# Designing a nanobody against a Bacillaceae acetyltransferase family protein

The target, an acetyltransferase family protein: MLTDSFVSKDVRLDTWIRNLSNAYEHHILGLVSTTLIMHGGKLIGFYAARVGNLEVEEDEKKQLKGEAYIPSVEILYFVMHKDYEGQGIGSMTMMDLIADLIEANAYMAIRYLFCWSVDVPKTLHFYRNRGFDMMDTQQDGLRLMRFAIPDTRDIQLISEYNDDLLI

The starting nanobody, numbered sequentially along its chain: EVQLVESGGGLVQPGGSLRLSCAASGFTFSRFAMAWFRQAPGKEREFVAESFPAGGIHYGASVVGRFTMSRDDSKNTVYLQMNSLRAEDTAVYYCAALFHQFGDAELAYWGQGTLVTVSS

Folding the sequences together gives this model.
């Protein structure tokens, strides 16, 4: 992390609060979905995600019939309070998010869960340890990390319309 | 080749106004929060204002109501309008591009700073 070399502890606490406030504001505006992580009645973390599109990787273009973008979900925040790190809570939370996306994939196409991670070993290991693939794509000091959502979709059927509506 | 170039600093009397600019280049402007920090001699760097991508603007307690931050995405530029300046506002003001992921600025790009001196 770059925080110790740039800002004091008090500024880092203010930064945590500002990021939570931003995630909440964007949730109210309908721009992200923000989830609070609670333990023992205390707020110990949060994550925020949104619908996003990934640019198709070069080796995928033929498979995907020339599509430019892949429907996906982006993680914008995944925050755990420092005192609660290393207890498996982050892994359980990520597994819960992935499970939710598998379920949602029955109704809306979601091929990947992805994030732009700071391109340093510590942060990359966080995502790799939770099943993300490190992609070759990097930009602005960031590395693309993605998790393929298992394809369990069936074609949905609507067959219960009232005969009065079909006249 | 991320570059942040502050301008507009100078000497101003108490109660006066000053407008700082920060021209940004070499990165995806919409992916980063833009922020102003300041550092007075012998003190730790202090948060002044932050504009999140497509989001609200947040101010430090010492400047709320007196300073206004804005951004012009068409010019990749952010501004800090400083009104009702006080001697305590004397500092080097830094523009920053911040990437937040784990609730902290895990990646930050900084300008070289512009000096603001508030003195009679």
């Amino acid at each position: 992390m770059l925080t110790d070399s740039f800002v004091s502890k008090d500024v880092r606490l203010d930064t945590w609060i500002r990021n939570l406030s931003n995630a909440y504001e964007h949730h109210i505006l309908g721009l992200v979905s923000t989830t609070l992580i609670m333990h023992g009645g205390k707020l110990i973390g949060f994550y925020a995600a949104r619908v996003g599109n990934l640019e198709v990787e070069e080796d995928e273009k033929k498979q995907l019939k020339g599509e430019a973008y892949i429907p996906s979900v982006e993680i914008l925040y995944f925050v755990m309070h420092k005192d609660y790190e290393g207890q498996g809570i982050g892994s359980m939370t990520m597994m819960d998010l992935i499970a939710d996306l598998i379920e949602a994939n029955a109704y809306m196409a979601i091929r990947y869960l992805f994030c732009w991670s700071v391109d340093v070993p510590k942060t990359l290991h966080f995502y790799r340890n939770r099943g993300f693939d490190m992609m070759d794509t990097q930009q602005d000091g960031l590395r693309l990390m993605r998790f393929a959502i298992p394809d369990t979709r069936d074609i949905q059927l609507i067959s219960e319309y009232n005969d009065d509506l079909l006249i | 080749e991320v570059q942040l170039v502050e301008s507009g600093g100078g000497l101003v009397q108490p109660g006066g106004s000053l407008r700082l600019s920060c021209a940004a280049s070499g990165f995806t402007f919409s992916r980063f929060a833009m922020a102003w920090f300041r550092q007075a001699p012998g003190k730790e760097r202090e948060f002044v204002a932050e504009s999140f991508p497509a989001g609200g603007i947040h101010y430090g307690a010492s400047v709320v109501g007196r300073f206004t931050m804005s951004r012009d995405d068409s010019k990749n530029t952010v501004y800090l309008q400083m009104n009702s300046l006080r001697a305590e506002d004397t500092a080097v003001y830094y523009c920053a591009a911040l990437f937040h992921q784990f609730g902290d600025a895990e990646l930050a790009y900084w300008g070289q700073g512009t000096l603001v001196t508030v003195s009679s």

All structures and binding outcomes were computed, not measured.

## p.Phe102Tyr and p.Asp104Ala

With p.Phe102Tyr and p.Asp104Ala in CDR3, the binder's predicted hold on the target loosened. Phe102 had rested against the target's helical Thr123, Phe126 and Tyr127. In a shifted pose, tyrosine kept only Phe126 of these and met target residues 78–80. Position 104 traded target Arg12 for Lys9, so either change could have been responsible.

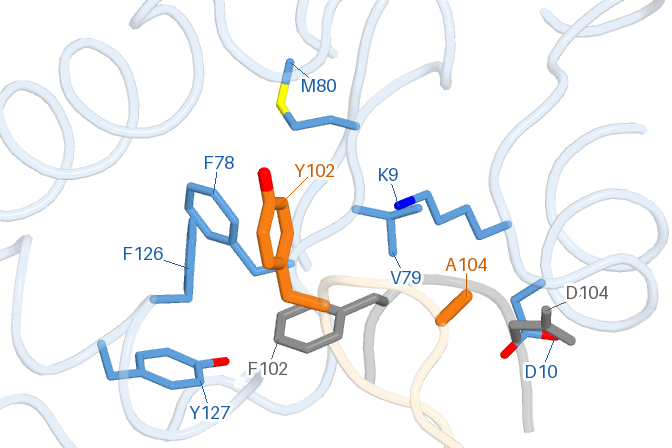
p.Phe102Tyr and p.Asp104Ala (old side chains gray, new orange) near target Lys9, Phe78 and Phe126 (blue). Each close-up shows one of several predicted models, with close polar atoms joined by dashes; the discussion ignores those that don't recur across predictions.

## p.Glu106Asp and p.Leu107Gly

By the model's reckoning, the candidate with p.Glu106Asp and p.Leu107Gly was a far weaker binder than the working design, still the starting sequence. It could not be placed reliably. In CDR3, Glu106 had only grazed target Val118, whereas Leu107 had covered Val118, Gly141 and Leu142, a nonpolar surface that glycine would probably leave exposed.

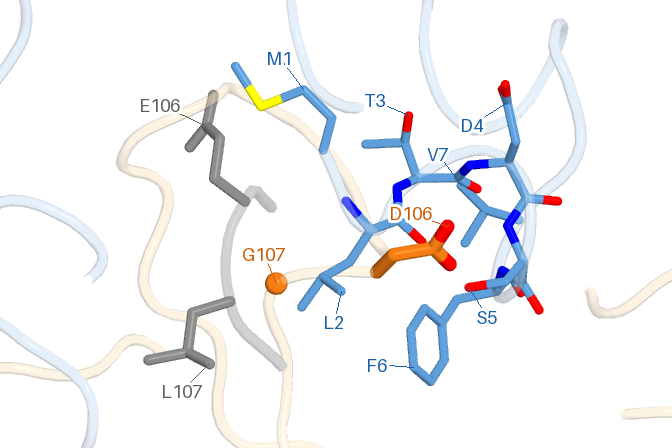
p.Glu106Asp and p.Leu107Gly laid onto the earlier pose, with target Met1 through Val7.

## p.Phe99Leu

Predicted binding after p.Phe99Leu was far worse than that of the working design. The CDR3 ring had lain against target strand residues Trp116, Val118 and Leu142. Leucine yielded no dependable pose, suggesting that this patch needed a broad aromatic face as well as hydrophobicity.

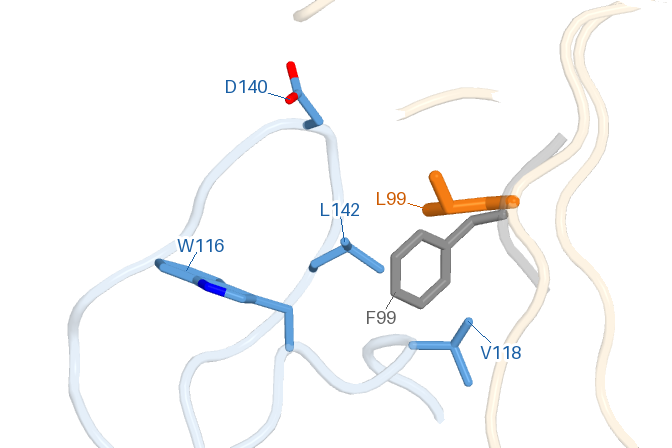
p.Phe99Leu beside target Trp116, Val118 and Leu142.

## p.Phe32Leu and p.Leu107Ile

Modelled binding with p.Phe32Leu and p.Leu107Ile worsened sharply. CDR1's Phe32 had touched target Asp140, next to the patch under the binder's Leu107. Losing the ring or moving the side-chain branch may have spoiled the fit, but the complex was too uncertain to show how.

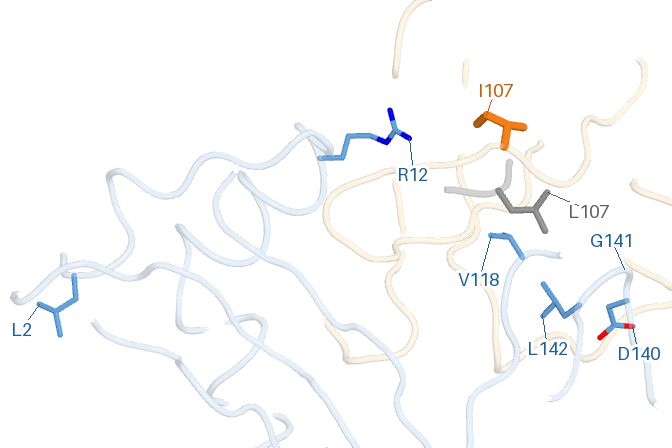
p.Leu107Ile with target Val118, Gly141 and Leu142.

## p.Ala54Leu and p.His100Trp

With p.Ala54Leu and p.His100Trp, the computed hold loosened greatly. The backbone of CDR2's Ala54 had hydrogen-bonded to target His26, and CDR3's His100 to target Asn19. Both replacements added bulk near helical target residues, so crowding was plausible, though no trustworthy pose emerged to confirm it.

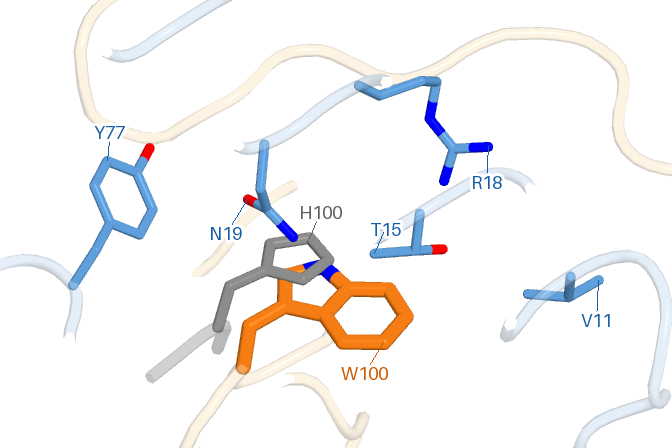
p.His100Trp near target Thr15, Asn19 and Tyr77.

## p.Gly26Leu and p.Phe99Tyr

The model judged the candidate with p.Gly26Leu and p.Phe99Tyr a stronger binder than the working design. Tyr99 retained the ring's packing and added a hydrogen bond to the backbone of target Trp116, presumably through its hydroxyl. In CDR1, Leu26 leaned on target Asp140, which glycine had scarcely reached, although binder Arg31 lost its salt bridge there. Either change could have helped, and both were carried forward.

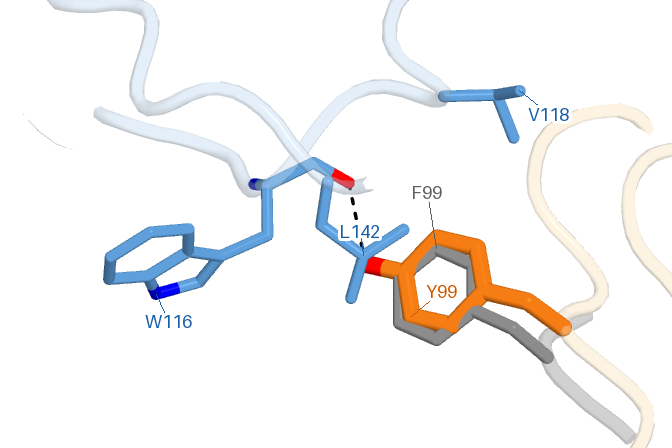
p.Phe99Tyr with target Trp116, Val118 and Leu142.

## p.Thr28Met and p.Gly56Ala

Expected binding after p.Thr28Met and p.Gly56Ala was better than that of the working design. In CDR1, methionine gave up threonine's side-chain hydrogen bond to target Asp140 but kept the backbone one, and its longer, nonpolar chain reached target Trp116 and Leu142. CDR2's Ala56 settled against target Asn22. Elsewhere, binder Arg31 gained a salt bridge with target Glu74, while approaching the like-charged Arg50. Both changes joined the working design.

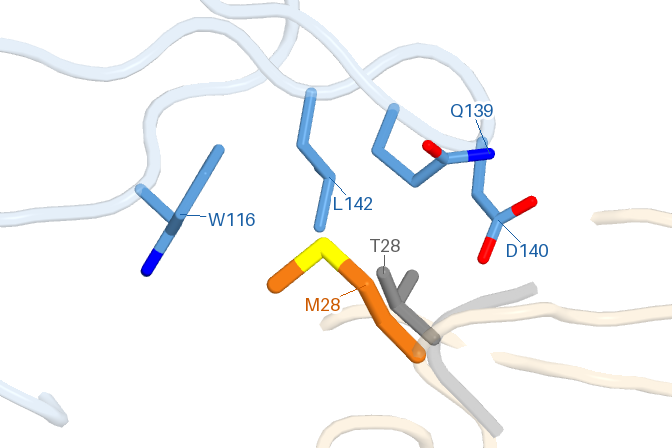
p.Thr28Met among target Trp116, Gln139, Asp140 and Leu142.

## p.Phe102Tyr

Predicted binding with p.Phe102Tyr alone worsened. The ring exchanged target Tyr127 for Phe78, the pose moved, and binder Gln101 lost its hydrogen bond to target Ser117. This largely aromatic site apparently could not take an extra hydroxyl without displacing the loop.

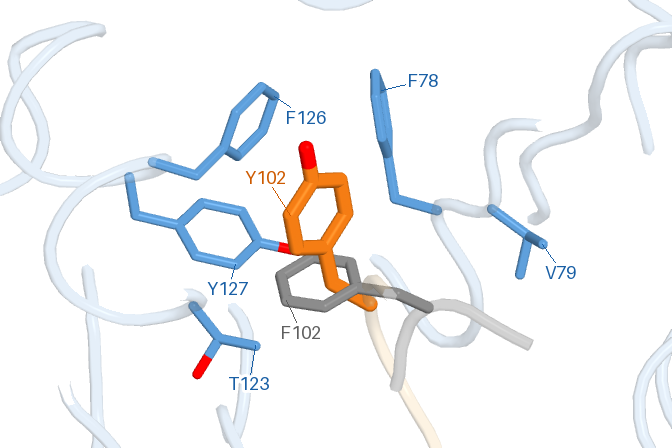
p.Phe102Tyr near target Phe78, Thr123, Phe126 and Tyr127.

## p.Ala56Gln

With p.Ala56Gln, the modelled hold was essentially unchanged. Glutamine touched target Ser21 and Glu25 instead of Asn22, seemingly an even trade on a polar helix surface. The working design kept alanine.

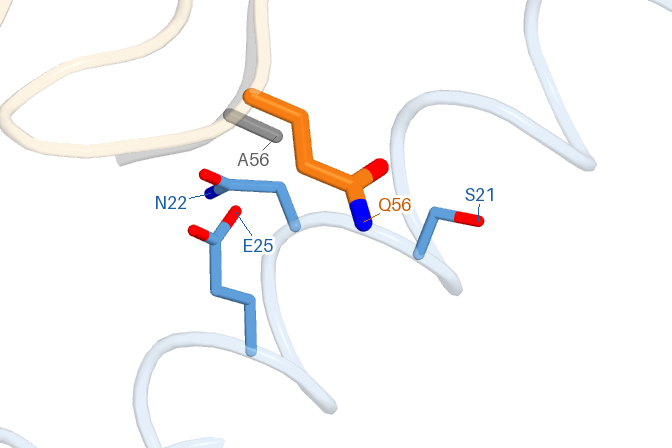
p.Ala56Gln beside target Ser21, Asn22 and Glu25.

## p.Tyr99His and p.Ala105Gly

By the model's reckoning, p.Tyr99His with p.Ala105Gly made a much weaker binder than the working design. The smaller, more polar histidine lost both the packing and the hydrogen bond with target Trp116. The pose changed, breaking the backbone pairing of binder Gln101 with target Phe78. Position 105 had no lasting target contact before or after, though glycine may have made CDR3 floppier.

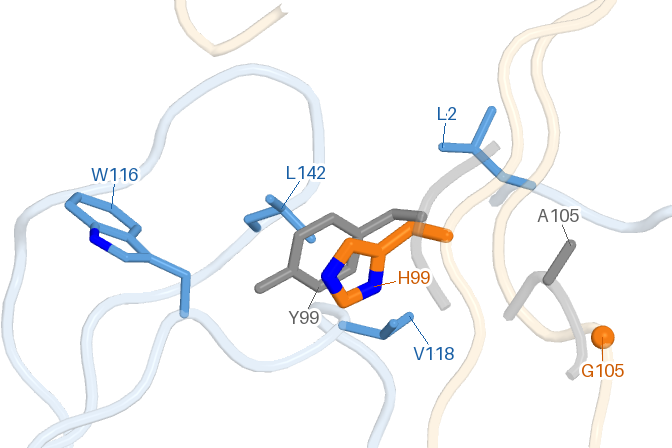
p.Tyr99His and p.Ala105Gly with target Trp116, Val118 and Leu142.

## p.Leu26Trp and p.Pro53Ile

Computed binding after p.Leu26Trp and p.Pro53Ile was worse than that of the working design. Trp26 still touched target Asp140, and CDR2's Ile53 kept the backbone hydrogen bond to target His26, so the direct contacts explained little. Binder Phe32 and Tyr109 did stop packing against Asp140, perhaps reflecting rearrangement around the bulky indole.

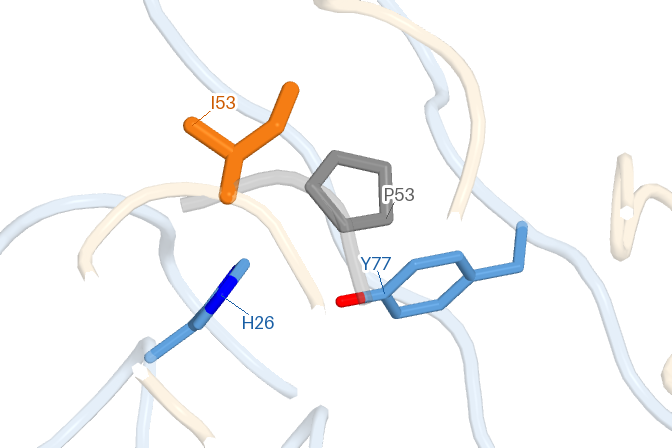
p.Pro53Ile near target His26 and Tyr77.

## p.Tyr99Trp and p.Gly103Arg

Binding with p.Tyr99Trp and p.Gly103Arg worsened in the prediction. Tryptophan still hydrogen-bonded to the backbone of target Trp116 but left Val118, while CDR3's Arg103 only brushed target Val79 and Glu85. Either larger residue could have caused the accompanying shift, which cost hydrogen bonds to target His26 and Ser117.

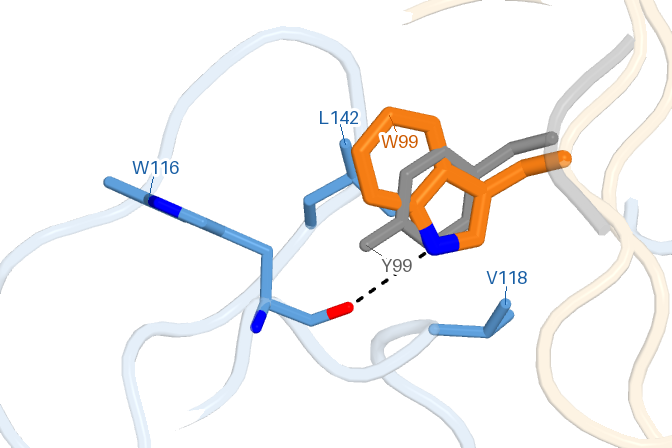
p.Tyr99Trp beside target Trp116, Val118 and Leu142.

## p.Phe27Leu and p.Leu107Val

With p.Phe27Leu and p.Leu107Val, the predicted hold loosened greatly. CDR1's Leu27 preserved the contacts with target Gln139 and Asp140, but Val107 no longer touched the target consistently. The binder moved, and its Tyr99 parted from target Trp116. Valine's shorter reach was the likelier cause, although it was not tested alone.

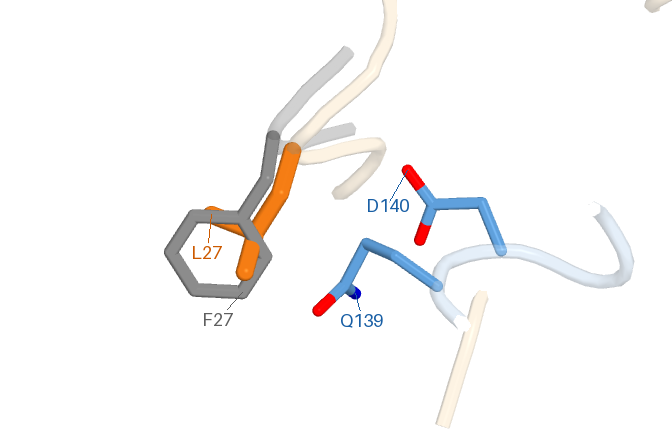
p.Phe27Leu with target Gln139 and Asp140.

## p.Phe52Tyr and p.Phe102Tyr

The model rated the candidate with p.Phe52Tyr and p.Phe102Tyr a weaker binder than the working design. CDR2's Tyr52 kept target Arg18 and Asn22 but lost Asn19, and Tyr102 left target Thr123 and Tyr127. In the altered pose, binder Gln101 lost its bonds to the backbones of target Phe78 and Val118. A new salt bridge from binder Asp104 to target Lys122 evidently did not compensate.

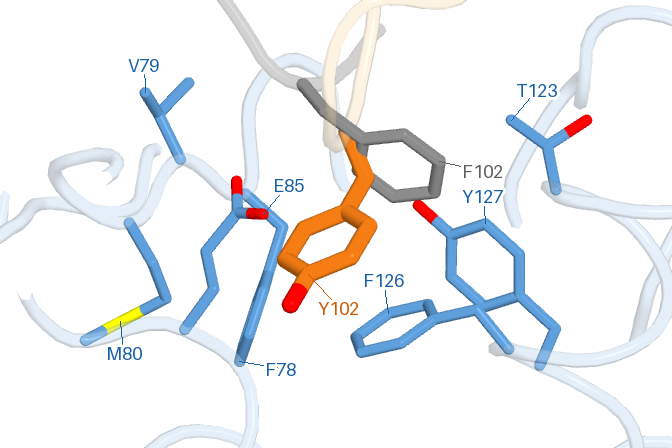
p.Phe102Tyr among target Phe78, Thr123, Phe126 and Tyr127.

## p.Leu26Met and p.Phe102Leu

Modelled binding after p.Leu26Met and p.Phe102Leu fell below that of the working design. Met26 hardly reached target Asp140. Leu102, like tyrosine before it, swapped target Tyr127 for Phe78 as the pose shifted and binder Gln101 lost hydrogen bonds. The recurrence suggested that phenylalanine's exact shape helped seat its neighbour.

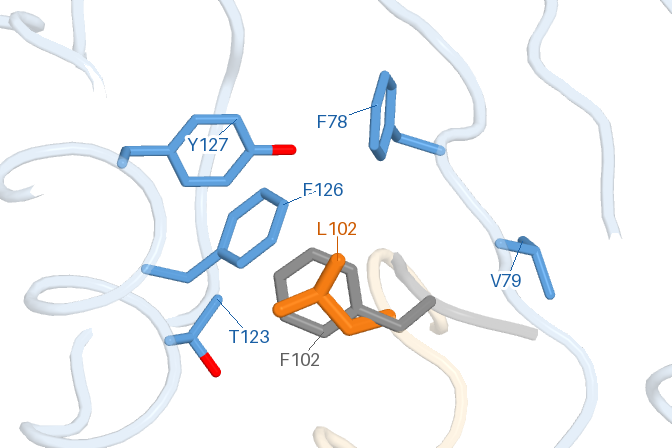
p.Phe102Leu near target Phe78, Phe126 and Tyr127.

## p.Phe27Ile

Predicted binding with p.Phe27Ile held about level. Isoleucine kept the packing against target Gln139 and the backbone hydrogen bond to Asp140, neither of which seemed to require a ring. This tolerance added to the suspicion of Val107 in the earlier pair. Phe27 stayed in the working design.

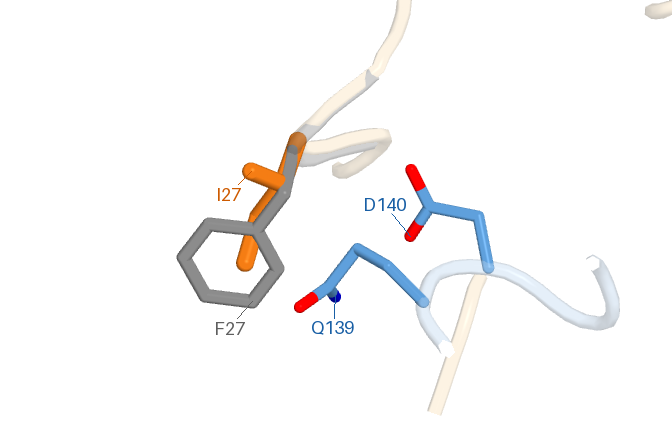
p.Phe27Ile beside target Gln139 and Asp140.

## p.Leu98Glu

With p.Leu98Glu, the computed hold tightened. CDR3's Leu98 had made no persistent target contact, whereas glutamate formed a salt bridge with target Arg12. Pairing a carboxylate with this positive loop residue probably explained the gain, and binder His100 also picked up target Tyr77. The change was carried forward.

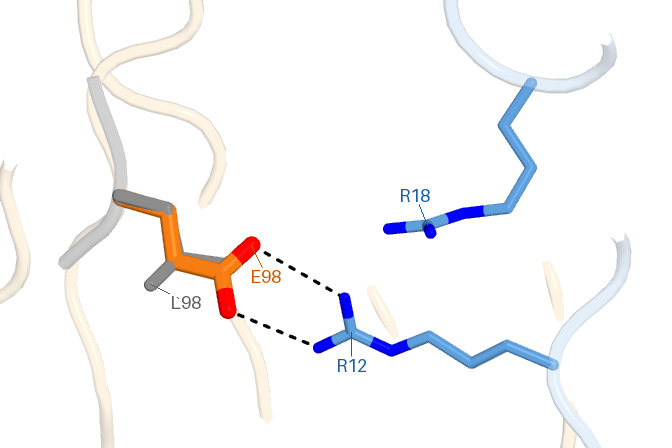
p.Leu98Glu with target Arg12 and Arg18.

## p.Met28Thr

By the model's reckoning, the p.Met28Thr candidate was a weaker binder than the working design. Threonine restored its hydrogen bond to target Asp140 but surrendered the packing against Trp116, Gln139 and Leu142. This reversal isolated methionine's contribution and suggested that covering that surface was worth more than the extra polar bond. Met28 was retained.

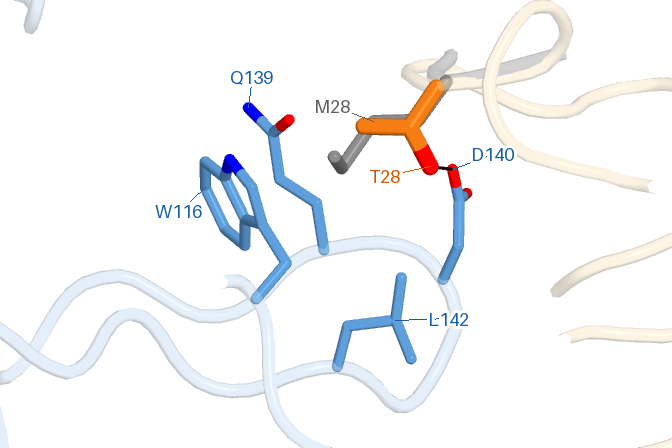
p.Met28Thr among target Trp116, Gln139, Asp140 and Leu142.

## The final design

The best design overall combined p.Gly26Leu, p.Thr28Met, p.Gly56Ala, p.Leu98Glu and p.Phe99Tyr. It was predicted to bind far better than the start, with a confidently modelled interface.

Its sequence: EVQLVESGGGLVQPGGSLRLSCAASLFMFSRFAMAWFRQAPGKEREFVAESFPAGAIHYGASVVGRFTMSRDDSKNTVYLQMNSLRAEDTAVYYCAAEYHQFGDAELAYWGQGTLVTVSS

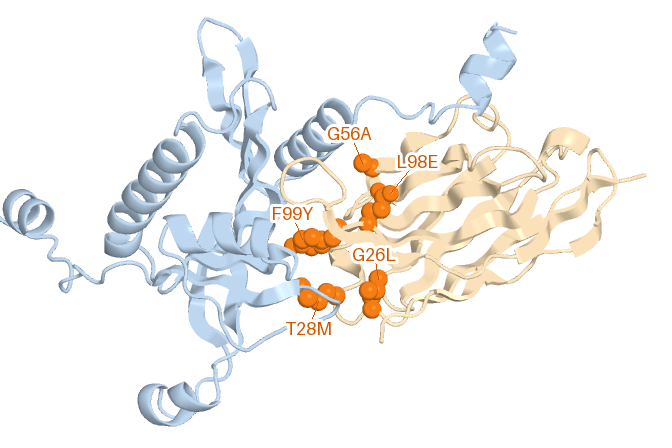
The final complex, with the target pale blue, the binder pale orange and the changed side chains as orange spheres.

## What this target wants from a binder

The predictions favored covering the target's Trp116, Val118 and Leu142 with three binder side chains: a long nonpolar methionine at 28, a tyrosine offering both ring and hydrogen bond at 99, and leucine at 107. They preferred phenylalanine at binder position 102, against the target helix bearing Phe126 and Tyr127, and an acid at 98, joining binder Glu50 opposite target Arg12.

The favored pose also had binder Gln101 bonded to the backbones of target Phe78 and Val118, and the CDR1 backbone bonded to target Asp140. Binder positions 27 and 56 allowed some variation.

The predictions argued against leucine at binder position 99, tyrosine at 102 and threonine at 28. Histidine or tryptophan at 99, leucine at 102 and every replacement tried for Leu107 also looked best avoided, though each was tested only alongside another change.